The target is a DUF4376 domain-containing protein from Caudoviricetes.

Target sequence: MIYDSLPIQDKELIMQGFNKMQPNNQDALISAIARKQGITLWQVKPEDILKYHKELKTAMMDEFADVYIKLGFKSVNGHRYRLNENDQINFLGKKDWLRDHPEATEVPWKTEDVGYIVHTREDWLVVQAEAYTHKETQLFKYNEKVTAIHNATTHEDLVAVSWTGEAPNK

Starting binder sequence: MDILDEIEARADKLPPNATREEIRAVVEEVMREHYGPDLDEDQQEATEDVVDVVKLQHRLKALKEFGDQ

Backbone model:
């Protein structure tokens, strides 16, 4: 995960927000921002720090979305399907292949719970549509989290943004 | 119930100082319930990624509880 490779001041910013950071870590963070932006220490403004916090949280939400897309989904047929990058390519490739082969009535495909099973063409196309819907659902959730990040005006608001938490309010 | 919601619900019952291994045990239990007792290499890798996400969110909740700190 990106978080584990970050320097201590970035971790503290993510978990506690700028105002609750230790003073030496606040100084380290400002110095790191200045170096990244090619500006002097005294040119780093509060809005630069907030923007950096937003960038870190956005990168984390992007990574979490990827994890949950790849974990896959449970079909209405009761089986579970993996959806890593290769699976996504293979779903598209098989759908394309089926378009060119109307005679094909069966599709062997791996499930995560019982291994390879033979699907009818029609049942497999349902699974393929579910795979797309699963990915789209995670991307919509990602967009909601990024919107919350974009709209945040305080470091405390950014700390509160989480992927697995309950809705923040009614 | 979605597998992620189930993982989160069980992880929320862990104490604030839960270790990575305690969080892993929760995640693995749910993974095995949904995928079977013998997780393959890809399922084990997915487990580690999910453990990382859950650990970070659990730590955040713990910091908020102690601190309003």
């Amino acid at each position: 995960m990106i978080y584990d490779s970050l320097p201590i001041q970035d971790k503290e910013l993510i978990m506690q927000g700028f105002n609750k950071m230790q003073p030496n870590n606040q100084d380290a963070l400002i110095s790191a921002i200045a170096r990244k932006q090619g500006i002097t220490l005294w040119q780093v403004k509060p809005e630069d720090i907030l923007k950096y916090h937003k960038e870190l949280k956005t990168a984390m939400m992007d990574e979490f979305a990827d994890v949950y897309i790849k974990l896959g989904f449970k079909s209405v047929n009761g089986h579970r399907y993996r959806l890593n990058e290769n699976d996504q390519i293979n779903f598209l490739g098989k759908k394309d292949w089926l378009r060119d082969h109307p005679e094909a009535t069966e599709v062997p495909w791996k499930t995560e719970d019982v291994g390879y099973i033979v699907h009818t063409r029609e049942d497999w196309l349902v699974v393929q549509a579910e795979a797309y819907t699963h990915k789209e659902t995670q991307l919509f959730k990602y967009n909601e989290k990024v919107t919350a990040i974009h709209n945040a005006t305080t470091h405390e608001d950014l700390v509160a943004v989480s992927w697995t938490g309950e809705a923040p309010n009614k | 119930m979605d597998i992620l919601d189930e993982i989160e619900a069980r992880a929320d019952k862990l104490p604030p100082n839960a270790t990575r291994e305690e969080i892993r045990a929760v995640v693995e239990e749910v993974m095995r319930e949904h995928y079977g007792p013998d997780l393959d290499e890809d399922q084990q890798e997915a487990t580690e990624d999910v453990v990382d996400v859950v650990k970070l969110q659990h730590r955040l909740k713990a910091l908020k509880e102690f601190g309003d700190q």

Every binding outcome here is computed from predicted structures, and nothing is measured.

Applied to the starting binder, V50A is predicted to be detrimental to binding. V50, on the binder's third helix, only grazes target V67 and L71, yet with alanine there the complex cannot be modelled reliably. Even this marginal nonpolar contact may matter, or the valine may support the binder's own fold. The starting design remains the baseline, on which the next change is made.

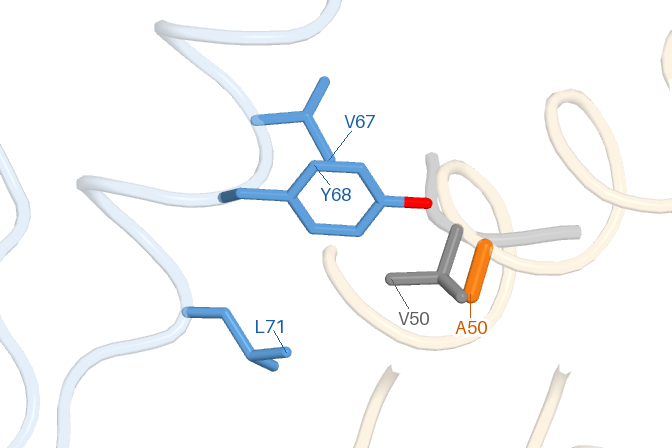
V50A overlaid on the baseline pose, with the old side chain in gray, the new one in orange and target V67, Y68 and L71 in blue. These views use one predicted model apiece and draw its polar contacts as dashes; a bond that most other predictions lack is treated as absent in the text.

L4W appears to harm predicted binding. From the first helix, binder L4 rests against target Y68 and L71, while the tryptophan variant has no dependable pose. An indole ring is probably too bulky for a space that accommodates leucine.

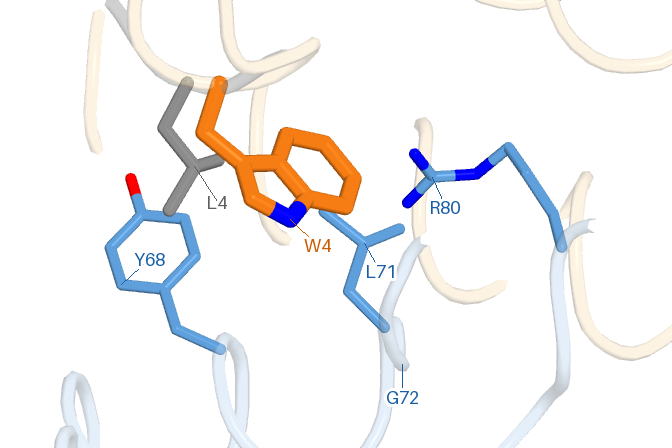
L4W overlaid on the baseline pose, near target Y68, L71, G72 and R80.

Should D42H and Q69M be adopted, the target is expected to be held more weakly. Binder D42 forms a salt bridge with target R82, whereas the binder's terminal Q69 has no lasting contact. The variant's placement is uncertain. Losing the charge pair is the likelier cause, though the two changes are not tested apart.

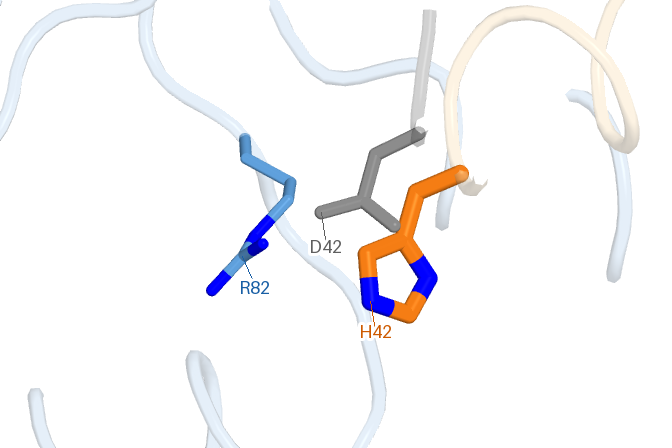
D42H beside target R82.

The next step pairs E8S with H34I. Predicted verdict: neutral. Binder E8 lies against target T164, and binder H34 just brushes target R80 and D113. Neither side chain seems essential, but without a trustworthy pose for the variant that reading is tentative. The baseline stays.

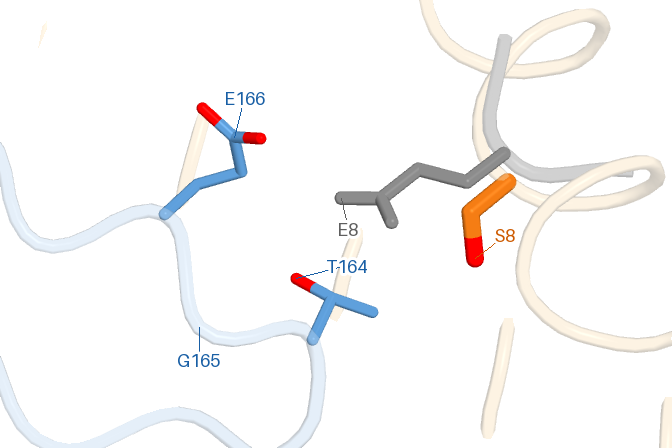
E8S near target T164, G165 and E166.

In this binder, V53P is predicted to weaken binding. Binder V53 sits in the third helix against target F64, V67 and Y68, a hydrophobic patch. Proline lacks the backbone NH that a helix needs and may distort this segment, consistent with the variant finding no clear placement.

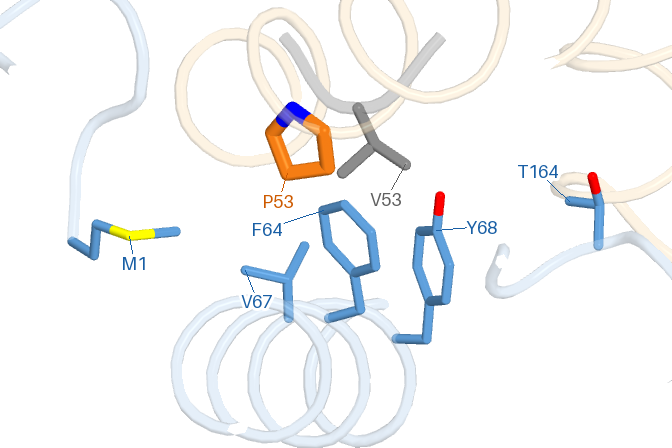
V53P among target M1, F64, V67, Y68 and T164.

D49K with D68W appears detrimental to modelled binding. Binder D49 touches target V67, while binder D68 makes no persistent contact. The variant yields no reliable complex, so the contacts cannot say which change is responsible.

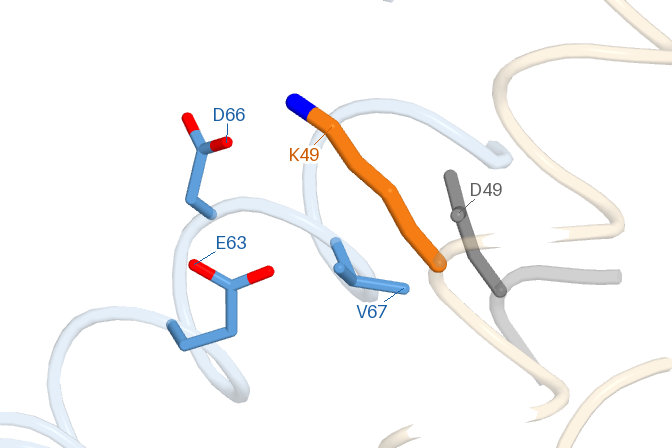
D49K near target E63, D66 and V67.

With D52Y, the target is predicted to be held far more tightly. Binder D52, on the third helix, touches target M1 but puts a negative charge close to target D4. Tyrosine lies against target M1, Y3, D4, E63 and F64, and hydrogen-bonds to E63 and the backbone of I2 and Y3. Binder D49 also gains contact with target M1.

The benefit probably comes both from removing charge repulsion and from filling the site with a ring whose hydroxyl finds polar partners. D52Y joins the baseline.

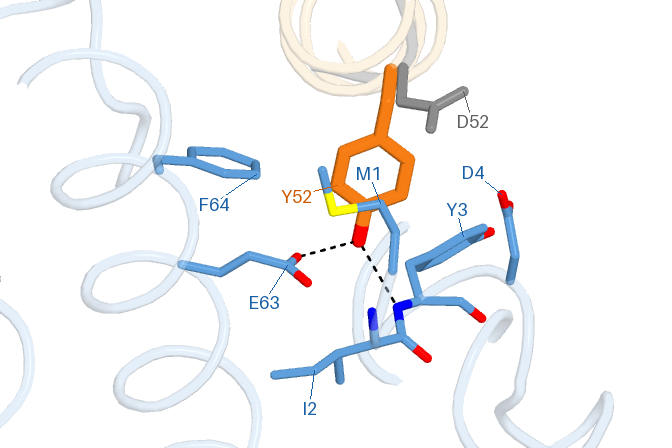
D52Y among target M1, I2, Y3, D4, E63 and F64.

Next comes Q57F. Predicted verdict: a large loss. Binder Q57 lies along target S162, W163 and T164, hydrogen-bonding to the backbone of the latter two. Phenylalanine cannot make those bonds, which may be why the variant has no convincing pose.

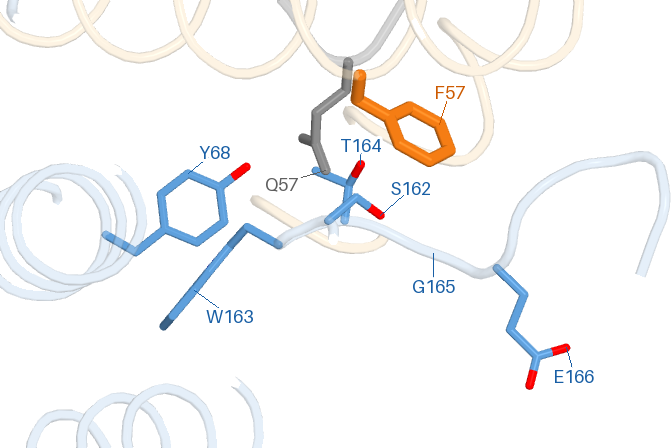
Q57F near target Y68 and the stretch from S162 to E166.

Applied to the baseline, V53A is predicted to be highly detrimental. Alanine suits a helix, but lacks the two methyl groups with which binder V53 reaches target F64, V67 and Y68. No dependable complex emerges, suggesting that this position must supply hydrophobic packing as well as an intact helix.

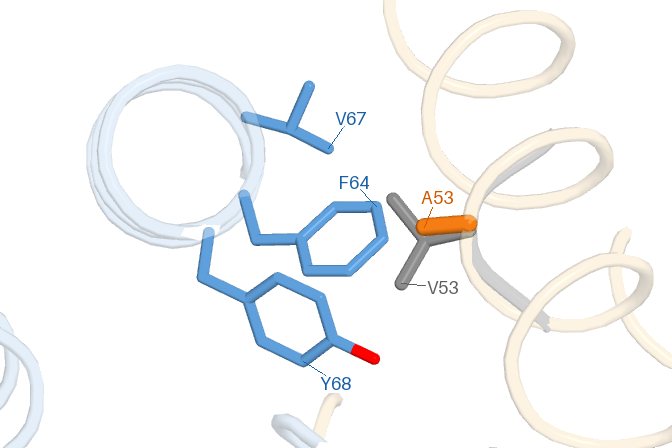
V53A facing target F64, V67 and Y68.

Y35D with V53W appears very damaging to predicted binding. Binder Y35, on the second helix, leans on target R80 and E112 and hydrogen-bonds to R80 and the L71 backbone. Aspartate would remove that ring and bring a negative charge toward target E112, while tryptophan at binder position 53 could crowd the hydrophobic patch. The pose is unresolved, and either change could be to blame.

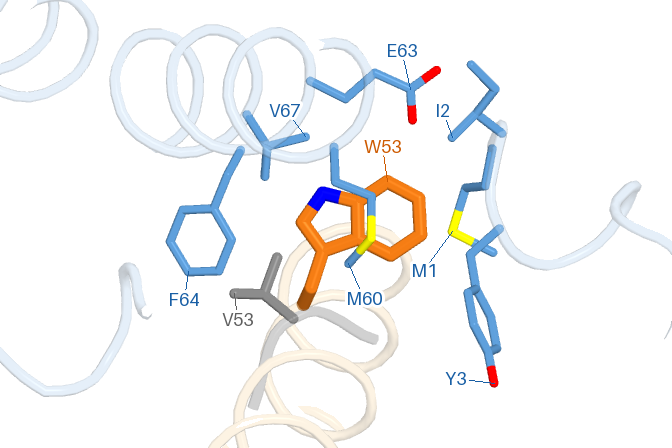
V53W among target M1, Y3, M60, E63, F64 and V67.

Should D49W and L56F be adopted, the target is expected to be held about equally tightly. Binder W49 keeps the contacts with target M1 and V67 and adds E63. Binder F56 keeps target Y3, M15 and F64 and adds I14 and M60. Touching more residues does not necessarily improve a design, and neither change is carried forward.

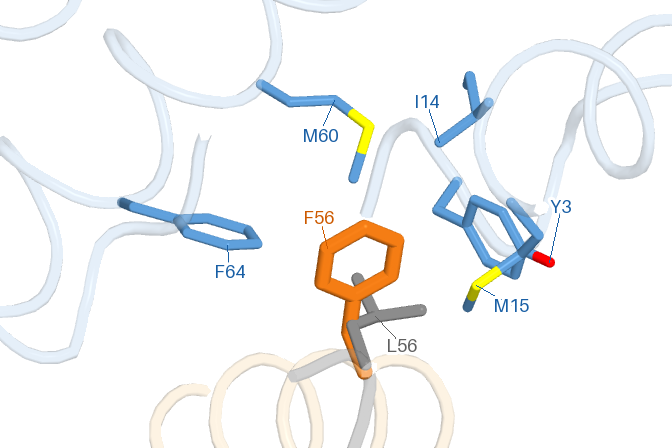
L56F among target Y3, I14, M15, M60 and F64.

E8K and M31L are tried together. Computed verdict: a large loss. Binder E8 contacts target T164 and binder M31 contacts target L71, but the variant cannot be placed with confidence. The charge reversal could be responsible, as could swapping flexible methionine for branched leucine.

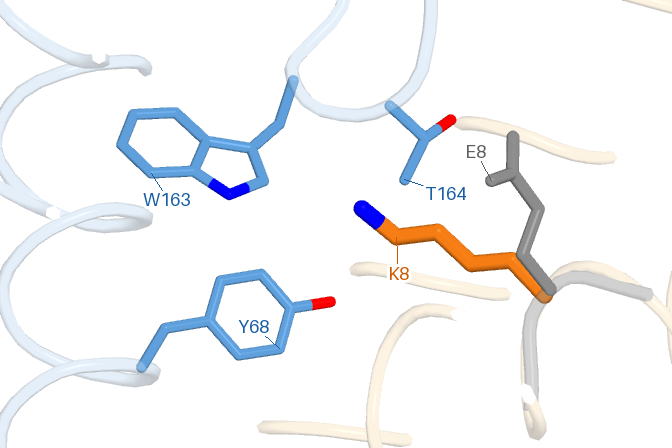
E8K overlaid on the baseline pose, near target Y68, W163 and T164.

Applied together, E8M and Q57E are predicted to benefit binding. Binder M8 meets target T164 as the glutamate did, now without a charge. Binder E57 preserves glutamine's contacts with the target loop, including the backbone hydrogen bonds to W163 and T164, and adds a hydrogen bond to the T164 side chain and contact with F64. Keeping a polar group of similar shape may suit this loop, although the credit cannot be divided. Both changes enter the baseline.

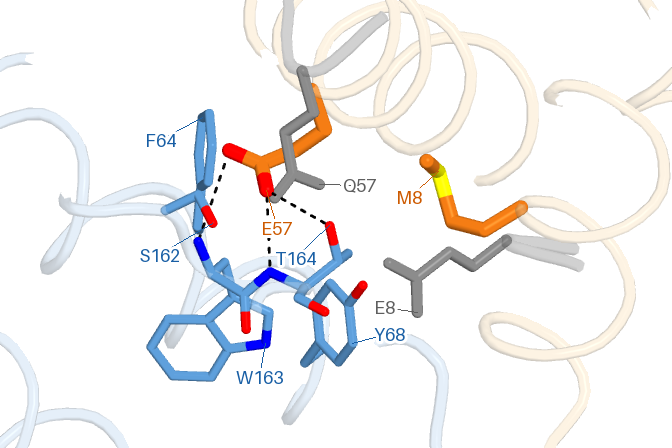
Q57E and E8M with target F64, Y68, S162, W163 and T164.

D49E with L56F appears inconsequential for predicted binding. The longer binder E49 retains target M1 and V67 and reaches K70 for a salt bridge. Binder F56 again adds target I14 and M60, while binder L60 loses contact with target V159. These effects may offset one another, and the baseline is unchanged.

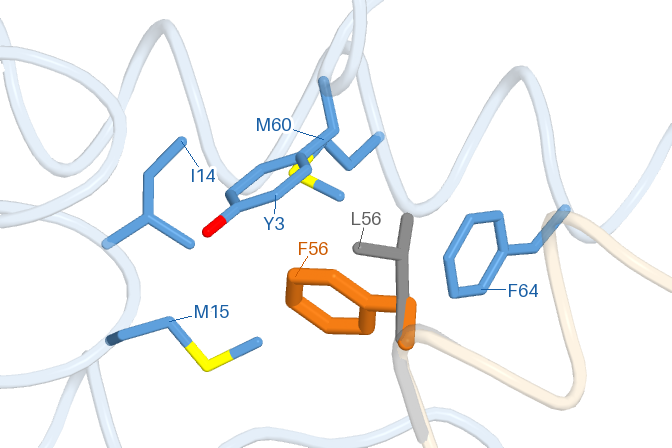
L56F beside target Y3, I14, M15, M60 and F64.

If V53L is adopted, the modelled hold on the target becomes far weaker. In this baseline binder V53 contacts target F64 and V67, whereas leucine contacts F64 and Y68. Both side chains are hydrophobic, so the result points to shape: compact, beta-branched valine seems to fit where a side chain one carbon larger does not.

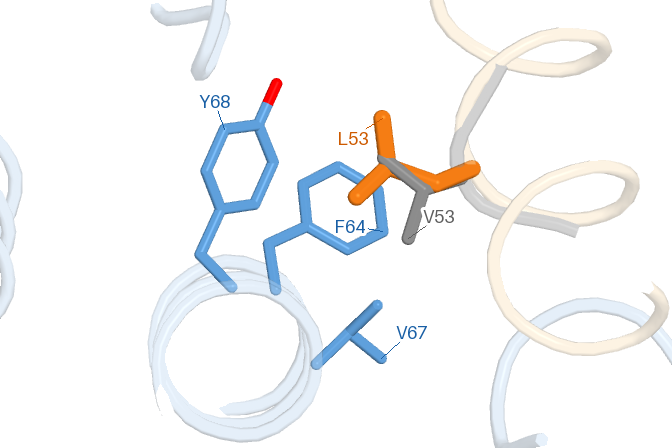
V53L facing target F64, V67 and Y68.

The following step is L4I. Predicted verdict: gain. Isoleucine touches the same target residues as leucine, Y68 and L71, but binder D2 now rests on target Y68 and binder D5 hydrogen-bonds to it. Binder L60 loses a contact with target S162. Moving the branch point without adding bulk may let the start of the first helix settle more favorably. L4I is carried forward.

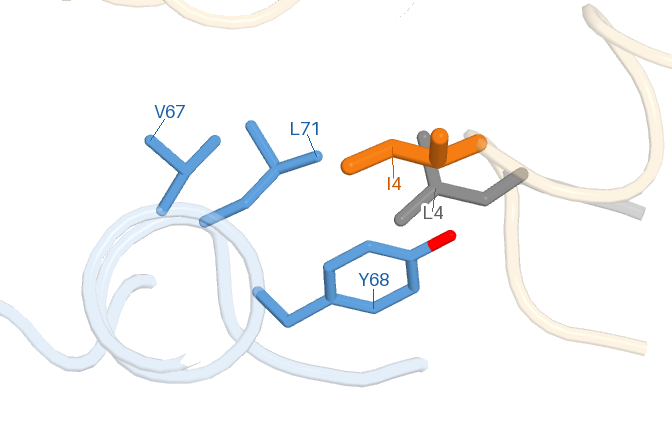
L4I beside target V67, Y68 and L71.

Made on this baseline, Y52E is predicted to be strongly detrimental. Glutamate keeps a hydrogen bond to the target Y3 backbone, but gives up the ring's packing and places a negative charge near target E63. A new salt bridge between binder K55 and target D4 evidently does not compensate. As with the original aspartate, an acid seems poorly suited to this site.

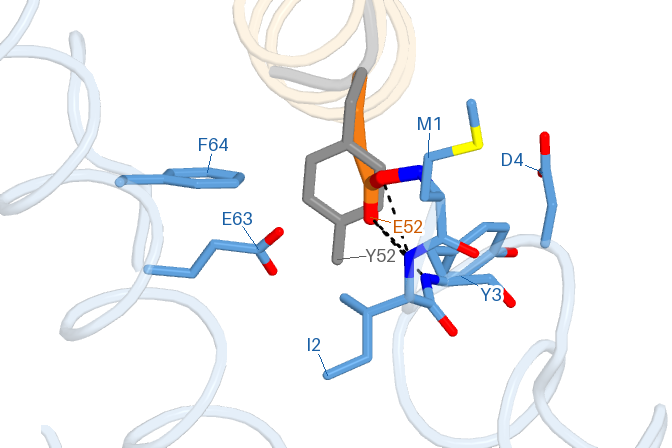
Y52E among target M1, I2, Y3, D4, E63 and F64.

K64V appears to make little difference to computed binding. Lysine and valine alike only skim target A160, suggesting that this part of the third helix is peripheral. Binder L56 loses contact with target M15 at no apparent cost. The change is not kept.

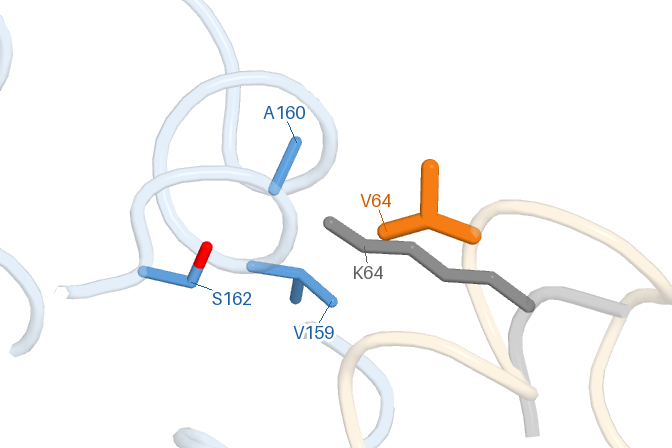
K64V near target V159, A160 and S162.

Should D5H and R20H be adopted, the target is expected to be held much more weakly. Binder H5 loses aspartate's hydrogen bond to target Y68 and scarcely reaches K141. Binder H20 loses arginine's salt bridge with target D4 and finds no stable partner. Losing these two polar links probably outweighs the contacts gained elsewhere, though their separate costs are unknown.

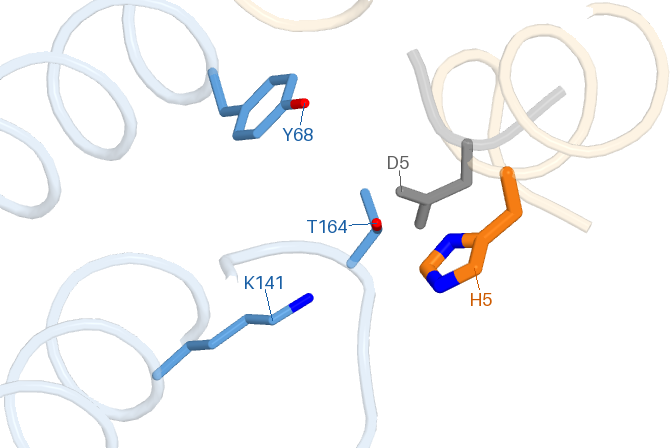
D5H near target Y68, K141 and T164.

The best design overall carries L4I, E8M, D52Y and Q57E. Its interface is modelled with confidence, and it is predicted to bind far better than the starting binder.

Final binder sequence: MDIIDEIMARADKLPPNATREEIRAVVEEVMREHYGPDLDEDQQEATEDVVYVVKLEHRLKALKEFGDQ

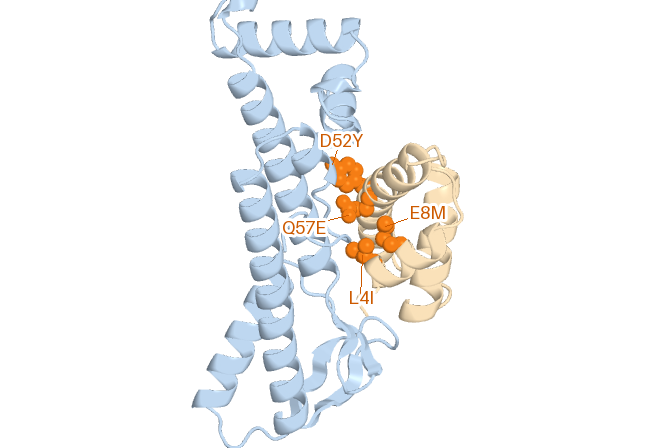
The final complex, with the target in pale blue, the binder in pale orange and the side chains changed from the start as orange spheres.

For this target, the predictions favor an interface built around the binder's third helix. They favor tyrosine at position 52, packing and hydrogen-bonding between the target's N-terminus and its E63 and F64, and valine at 53, against target F64 and V67. Position 57 suits a polar side chain that can bond to the backbone of target W163 and T164, with glutamate doing best when accompanied by methionine at 8. On the first helix, isoleucine at 4 is preferred against target Y68 and L71.

Binder D5, R20, Y35 and D42 make polar links that seem worth preserving, though each is altered only alongside another change. Positions 49, 56 and 64 tolerate some substitutions without predicted gain. The predictions argue against an acid at 52, against proline, alanine or a larger side chain at 53, and against bulky aromatic rings at 4 or 57.